The target was an RHS repeat domain-containing protein from Photorhabdus caribbeanensis.

Target sequence: WVGSHRFVYDRAGRMQEKQFLAEGCRLALTKYRWNSQNQLTGLITPDGIPWEYRYDAFGRRTEKRCIPSGKRTTYLWDGDVPAEIREYQHGRLKMIRHLVFDGWELIAQQTQQFTLN

Starting nanobody, numbered sequentially along the chain: QVQLVESGGGLVQAGGSLRLSCAASGRTSSLKGMGWFRQAPGKEREIVGAIDLEDGEPYYADSVRGRVTISRDYAQNTVYLQMNSLKPEDTAVYYCAAAEIDVMPNPGRLGAYNYWGQGTQVTVSS

This is the structural model for those sequences.
Amino acid sequence: WVGSHRFVYDRAGRMQEKQFLAEGCRLALTKYRWNSQNQLTGLITPDGIPWEYRYDAFGRRTEKRCIPSGKRTTYLWDGDVPAEIREYQHGRLKMIRHLVFDGWELIAQQTQQFTLN
Amino acid sequence: QVQLVESGGGLVQAGGSLRLSCAASGRTSSLKGMGWFRQAPGKEREIVGAIDLEDGEPYYADSVRGRVTISRDYAQNTVYLQMNSLKPEDTAVYYCAAAEIDVMPNPGRLGAYNYWGQGTQVTVSS
Repeated sequence: WVGSHRFVYDRAGRMQEKQFLAEGCRLALTKYRWNSQNQLTGLITPDGIPWEYRYDAFGRRTEKRCIPSGKRTTYLWDGDVPAEIREYQHGRLKMIRHLVFDGWELIAQQTQQFTLN
Repeated sequence: QVQLVESGGGLVQAGGSLRLSCAASGRTSSLKGMGWFRQAPGKEREIVGAIDLEDGEPYYADSVRGRVTISRDYAQNTVYLQMNSLKPEDTAVYYCAAAEIDVMPNPGRLGAYNYWGQGTQVTVSS
């Protein structure tokens, strides 16, 4: 345990579980899944809500989603920086965020929200 | 807007533990991520850890991996940094930061964080 937390790792040293137990509380368990390239592919929250993650051939995250809730986020990359982030709810586009970086510094952003009708 | 208030800093002996808290207030529904950064004198501000506020995905810098835990209190929009087995090199001002974008692709990018706390001093004596 580290404080009220316990960590379980796989044979490659990647975290498979995070366990939280405080006095008077139920055990809170987060589960993690990894691919052979050490990228996180799945996460299950303590409430049992599953999240999935996908990557391109360069190892950059291209998508995360939660099928039960209908939430999906996609990432468009310009080299090593994200240029665009899109958020969907139940397959409907809810938000586009355009990002402009100078190196690693974010110097501008524009957000479009699609909440009408 | 969002205001961030850190607490829990102080002086501790090497091998000891500290728990930092960051309380977020204001229009917190727009936040997508929160993180902890630190800056020692004469050094650049560096990430310690971050957490995604939607899925709970954590990130820890290699320099602190295995010694720190980041967690959140969903009811109060409070993020905690539990630091154990502290070393003199952990001495720094620790800052809480929050972002309105998903930070998990690049959690250490300072420019992605819209809001910053005032910082809390952590001093680890030998």

All structures and changes in binding described here were computed predictions, and none was measured at the bench.

The first round tried P58L/L110M, which ranked level with the starting design. In CDR2, Pro58 had rested on the target's Tyr32, and leucine leaned on its Lys18 instead. In CDR3, Leu110 had only grazed the target's Trp104, and methionine found no lasting partner. Binder Glu57 also slipped off target Leu43. The starting design remained the template.

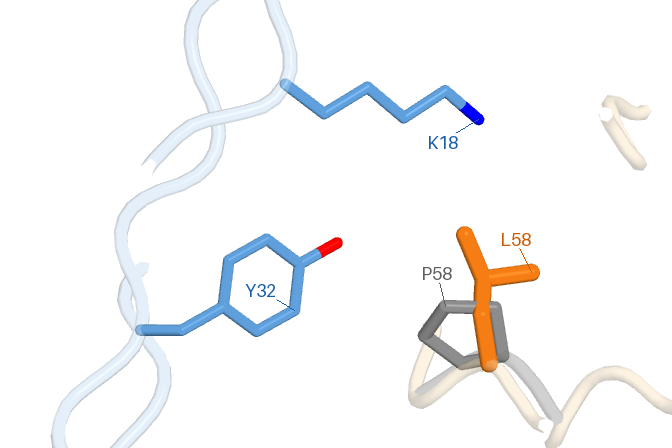
P58L beside target Lys18 and Tyr32, with the old side chain in gray, the new one in orange and target residues in blue. Throughout, dashed lines are the polar contacts of just the one model drawn; a bond that most other predictions lack is treated as absent in the text.

D55T/L110R also left the ranking about where it was and was not kept. Asp55 had lain against the target's Trp51, with a hydrogen bond to Tyr53 and a salt bridge to Lys64. Threonine gave up both polar links and touched target Leu43 and Trp51, while Arg110 settled against target Trp104. Either those links mattered little or the new contacts made up for them.

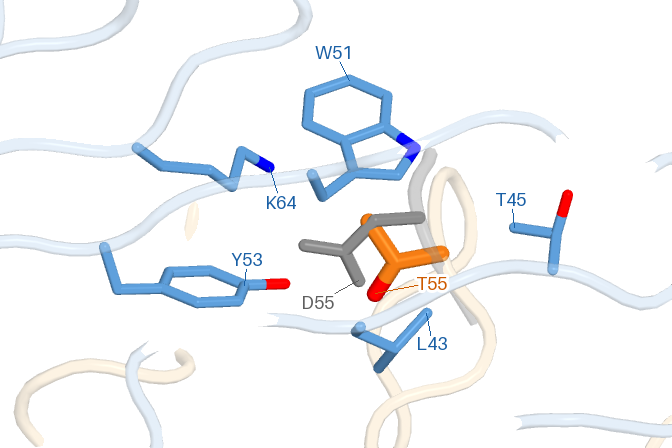
D55T with target Leu43, Trp51, Tyr53 and Lys64.

P105E/N106D/L110I brought a large predicted loss, and the nanobody could no longer be placed reliably. In the template, Pro105 sat against the target's Tyr75 and Trp77, and Asn106 hydrogen-bonded to the backbone of its Asp80. Carboxylates probably suited this largely aromatic patch poorly, though no single change could be blamed.

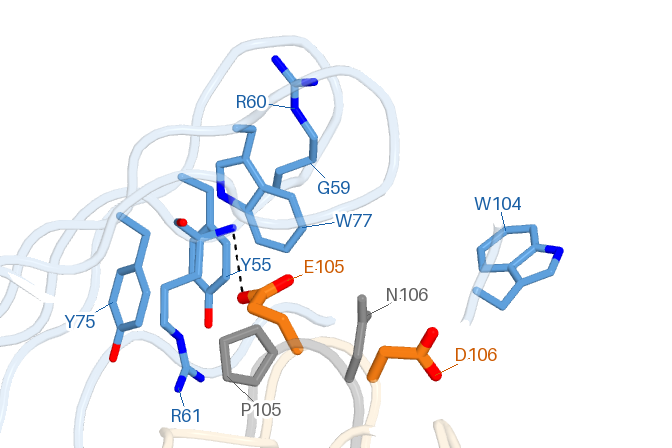
P105E and N106D near target Arg61, Tyr75, Trp77 and Trp104.

M104D, on its own, ranked far worse and left the binding mode uncertain. Met104 had merely brushed the target's Arg61, so its contacts did not explain the result. Aspartate may have been costly to strip of water, or may have disturbed the shape of CDR3.

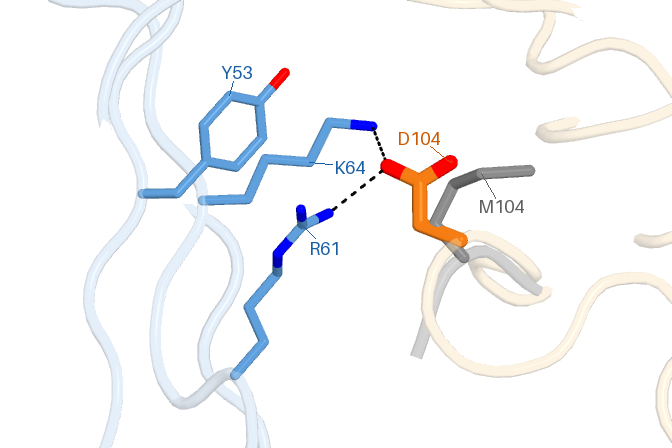
M104D near target Tyr53, Arg61 and Lys64.

With E54W/D55S/G111L came another large predicted loss, again without a dependable model of the complex. Glu54 had lain on the target's Trp51 and paired with its Lys64 and Lys71, and Asp55 had shared Lys64. Removing both acids from this basic patch was a plausible cause, but so was the added bulk of tryptophan, or of leucine where Gly111 had skimmed target Trp104 and Leu106.

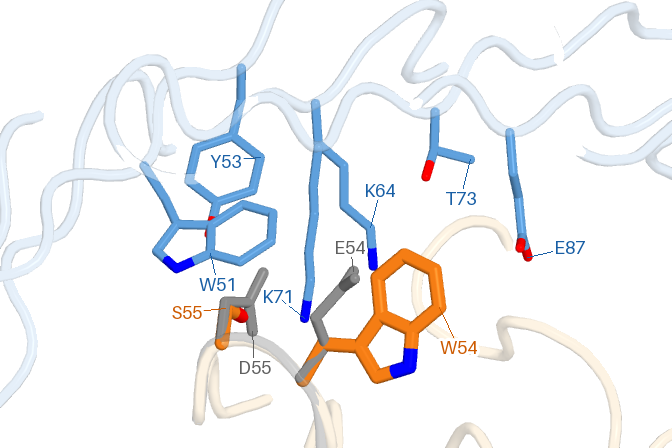
E54W and D55S with target Trp51, Tyr53, Lys64 and Lys71.

D55N gave a predicted gain and became the template. Asparagine lost the salt bridge to target Lys64 but stayed on Trp51 and, unlike threonine, kept the hydrogen bond to Tyr53. Binder Glu57 now also touched that tyrosine and hydrogen-bonded to it, and Arg109 bonded to the backbone of target Gly103. With the binder's Asp52, Glu54 and Asp102 already around Lys64, a neutral amide may have eased the crowding of negative charge while preserving aspartate's shape.

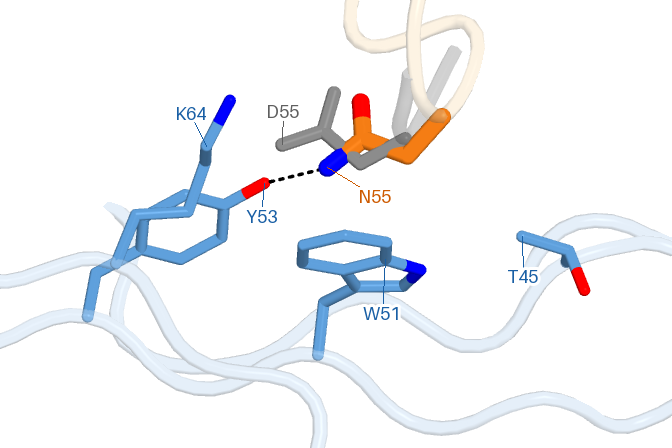
D55N with target Thr45, Trp51, Tyr53 and Lys64.

N106F/G111K ranked better still, and both changes were carried forward. Phe106 exchanged the hydrogen bond to the backbone of target Asp80 for nonpolar contact with Pro82 and Ile85. Gly111 had made a main-chain hydrogen bond with target Trp104, whereas lysine lay along the target's Glu105 and Leu106 and formed a salt bridge with the glutamate. The gain could have come from covering hydrophobic surface, from the new charge pair, or from both.

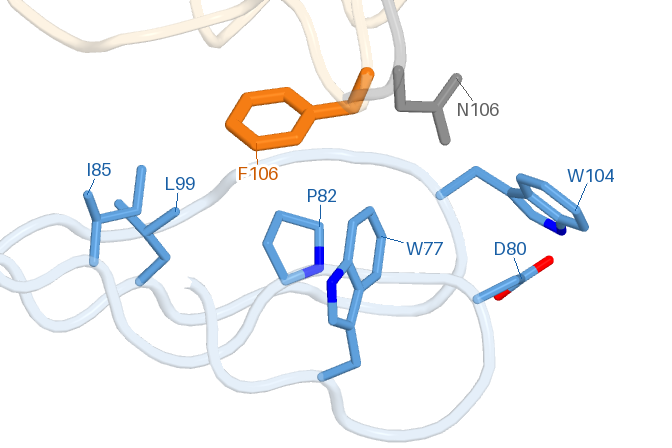
N106F among target Trp77, Asp80, Pro82 and Ile85.

R109F made no appreciable difference to the ranking, so the template stood. Arg109 already lay against the target's Phe101 and Trp104 and hydrogen-bonded to the Asp80 backbone. Phenylalanine kept the aromatic neighbours and replaced the bond with a contact to target Val81, apparently an even trade.

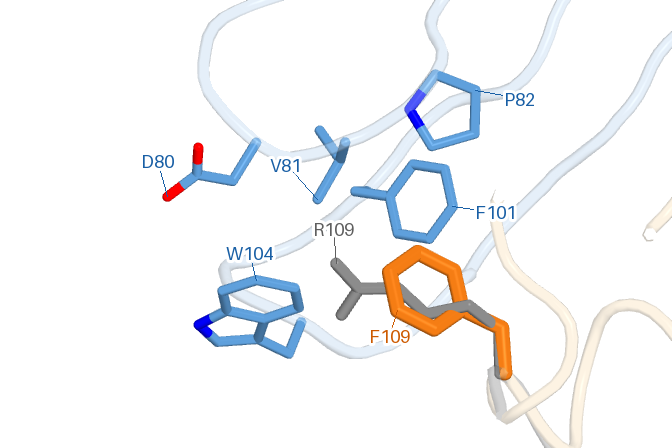
R109F with target Asp80, Val81, Phe101 and Trp104.

D52N/P58M ranked far worse than the template. Asp52 had formed a salt bridge with target Lys64, which asparagine scarcely reached. Met58 left the target's Tyr32 for Met15 and Lys18, and the nanobody's framework contacts shifted. Since leucine at 58 had been tolerated, the missing charge at 52 was the likelier culprit, although it was not tested alone.

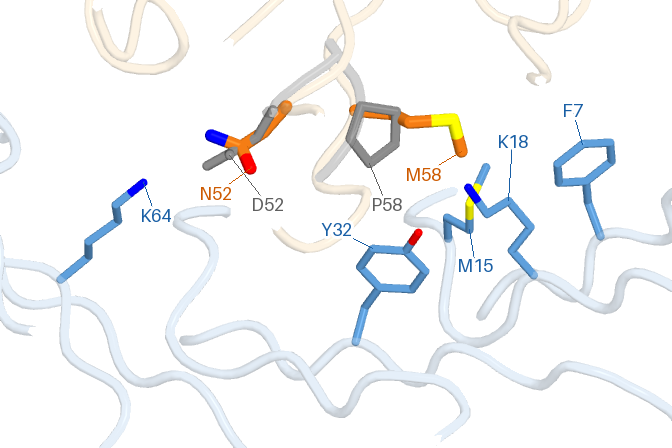
D52N and P58M with target Met15, Lys18, Tyr32 and Lys64.

N55D/E57L/P105L produced a predicted loss. Leu57 preserved the contacts with target Leu40, Leu43 and Tyr53, but could supply neither glutamate's hydrogen bond to Tyr53 nor its salt bridge to Arg61. Leu105 stayed on target Tyr75 and Trp77 while swapping Arg61 for Pro82. Asp55 regained its bridge to target Lys64, but this reversed an earlier favorable change and may itself have contributed to the loss.

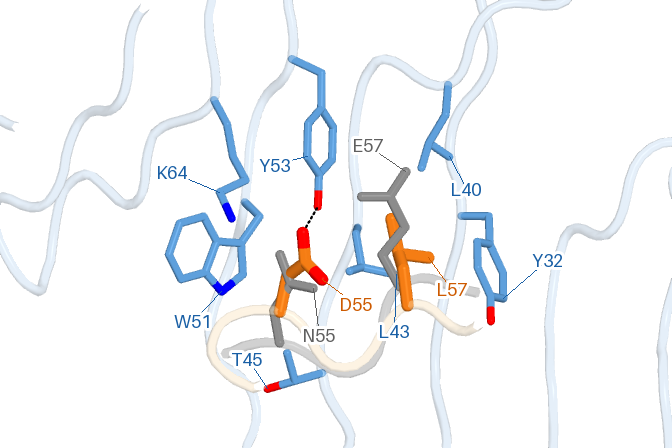
E57L and N55D with target Leu40, Leu43, Trp51, Tyr53 and Lys64.

E57D/P105I/F106Y likewise ranked worse. Aspartate retained the charge at 57 but, being a methylene shorter, made only glancing contact with target Tyr53, Arg61 and the nearby leucines. Ile105 held all of proline's partners and added target Pro82, while Tyr106 lost touch with target Ile85. The contacts suggested that reach mattered at 57, without clearing the other changes.

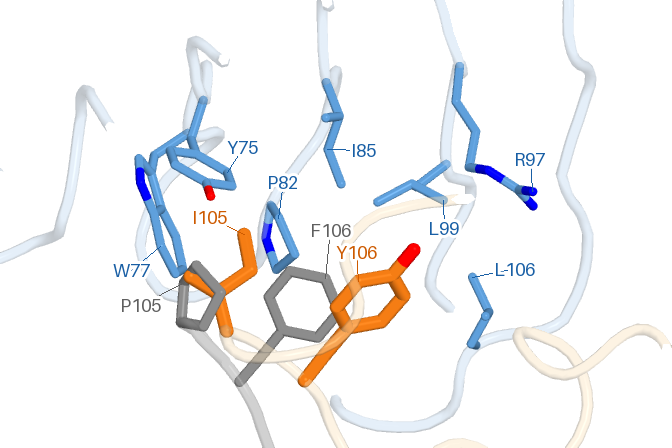
P105I and F106Y with target Tyr75, Trp77, Pro82 and Ile85.

For D52T/E57A/E100L the predicted loss was large. Thr52 and Ala57 forfeited the salt bridges to target Lys64 and Arg61, and Leu100 lacked the hydrogen bond that the Glu100 backbone had made to target Arg97. Binder Lys32 also parted from target Glu87. Removing so many polar anchors together seemed to loosen the wider interface.

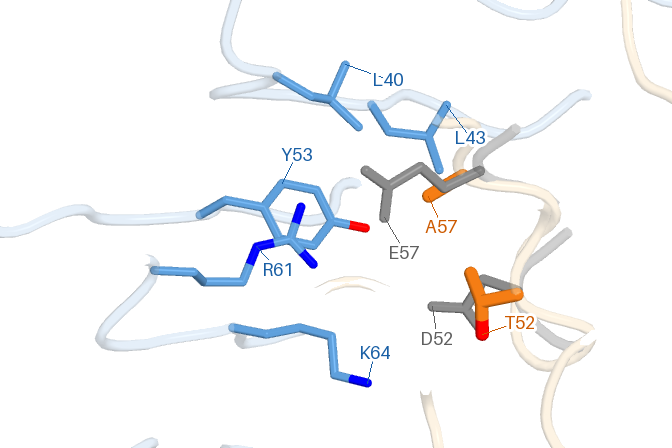
D52T and E57A with target Leu40, Leu43, Tyr53, Arg61 and Lys64.

E100D/A112P ranked on a par with the template and was not adopted. Asp100 engaged target Arg97 through a salt bridge in place of the backbone hydrogen bond, and Pro112 rested on target Leu106, which alanine had hardly met. Binder Thr69, meanwhile, came away from target His5. Attractive local contacts did not add up to a predicted gain.

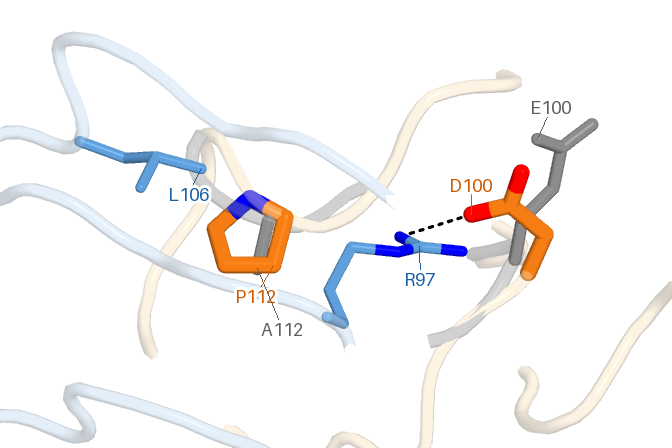
E100D and A112P with target Arg97 and Leu106.

M104L/R109F/N114D ranked better and became the new template. Leu104, like methionine, only skirted target Arg61. Phe109 gave up arginine's hydrogen bond and nestled among the target's Val81, Pro82, Phe101 and Trp104. Asn114 had lacked a regular partner, but aspartate formed a salt bridge with target Arg97, which let go of the binder's Glu100 backbone. Binder Phe106 and Lys111 also picked up target Trp77 and Gln109, respectively. Because R109F alone had been neutral, the new salt bridge was a tempting explanation, but the changes may have worked together.

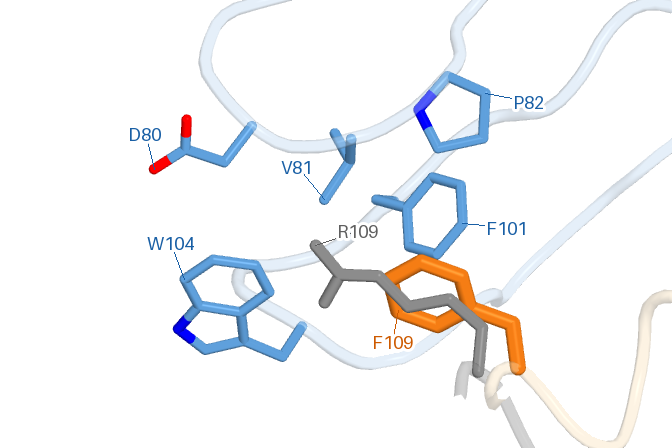
R109F among target Val81, Pro82, Phe101 and Trp104.

I101D led to a large predicted loss and was discarded. Ile101 had fitted against the target's Met95 and Arg97. Aspartate gained a salt bridge to that arginine, but lost the methionine and sat close to the like charge of target Glu87. Repulsion and the loss of hydrophobic contact probably outweighed the new pair.

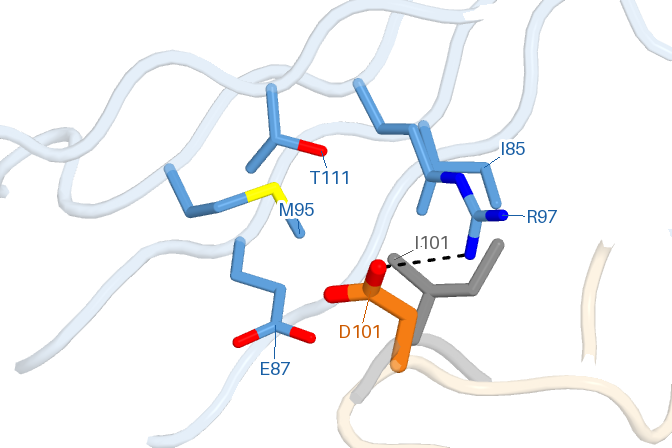
I101D with target Glu87, Met95 and Arg97.

The best design overall carried D55N/M104L/N106F/R109F/G111K/N114D. It ranked far better than the start, and its interface was predicted with confidence.

Final sequence: QVQLVESGGGLVQAGGSLRLSCAASGRTSSLKGMGWFRQAPGKEREIVGAIDLENGEPYYADSVRGRVTISRDYAQNTVYLQMNSLKPEDTAVYYCAAAEIDVLPFPGFLKAYDYWGQGTQVTVSS

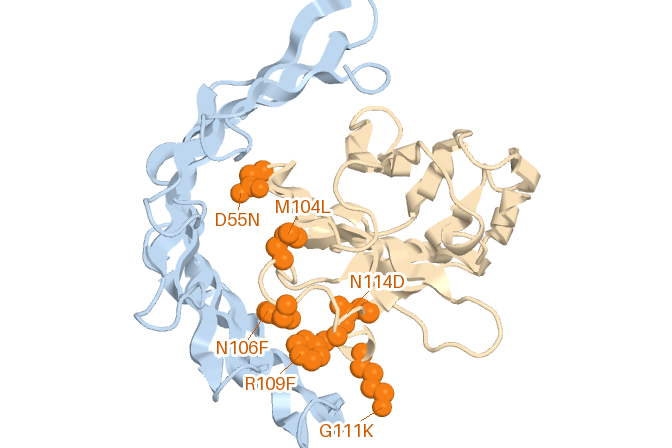
The whole final complex, with the target in pale blue, the binder in pale orange and side chains that differ from the start as orange spheres.

Against this target, the predictions favored acids facing its basic residues: binder Asp52, Glu54 and Asp102 around Lys64, a full-length glutamate at 57 to reach Arg61 and Tyr53, and Asp114 beside Arg97. Binder position 55 did best as a neutral amide that still hydrogen-bonded to target Tyr53. The binder's Lys32 and Lys111 answered the target's Glu87 and Glu105. Elsewhere in CDR3 the preference was for nonpolar side chains, with Ile101 on target Met95, Pro105 on target Tyr75 and Trp77, and phenylalanines at 106 and 109 over the hydrophobic surface around target Pro82.

The predictions disfavored aspartate at binder positions 101 and 104, even with a target arginine close by. On the less direct evidence of combined changes, they also argued against putting acids at 105 and 106, removing them from 52 or 54, and shortening or neutralizing Glu57.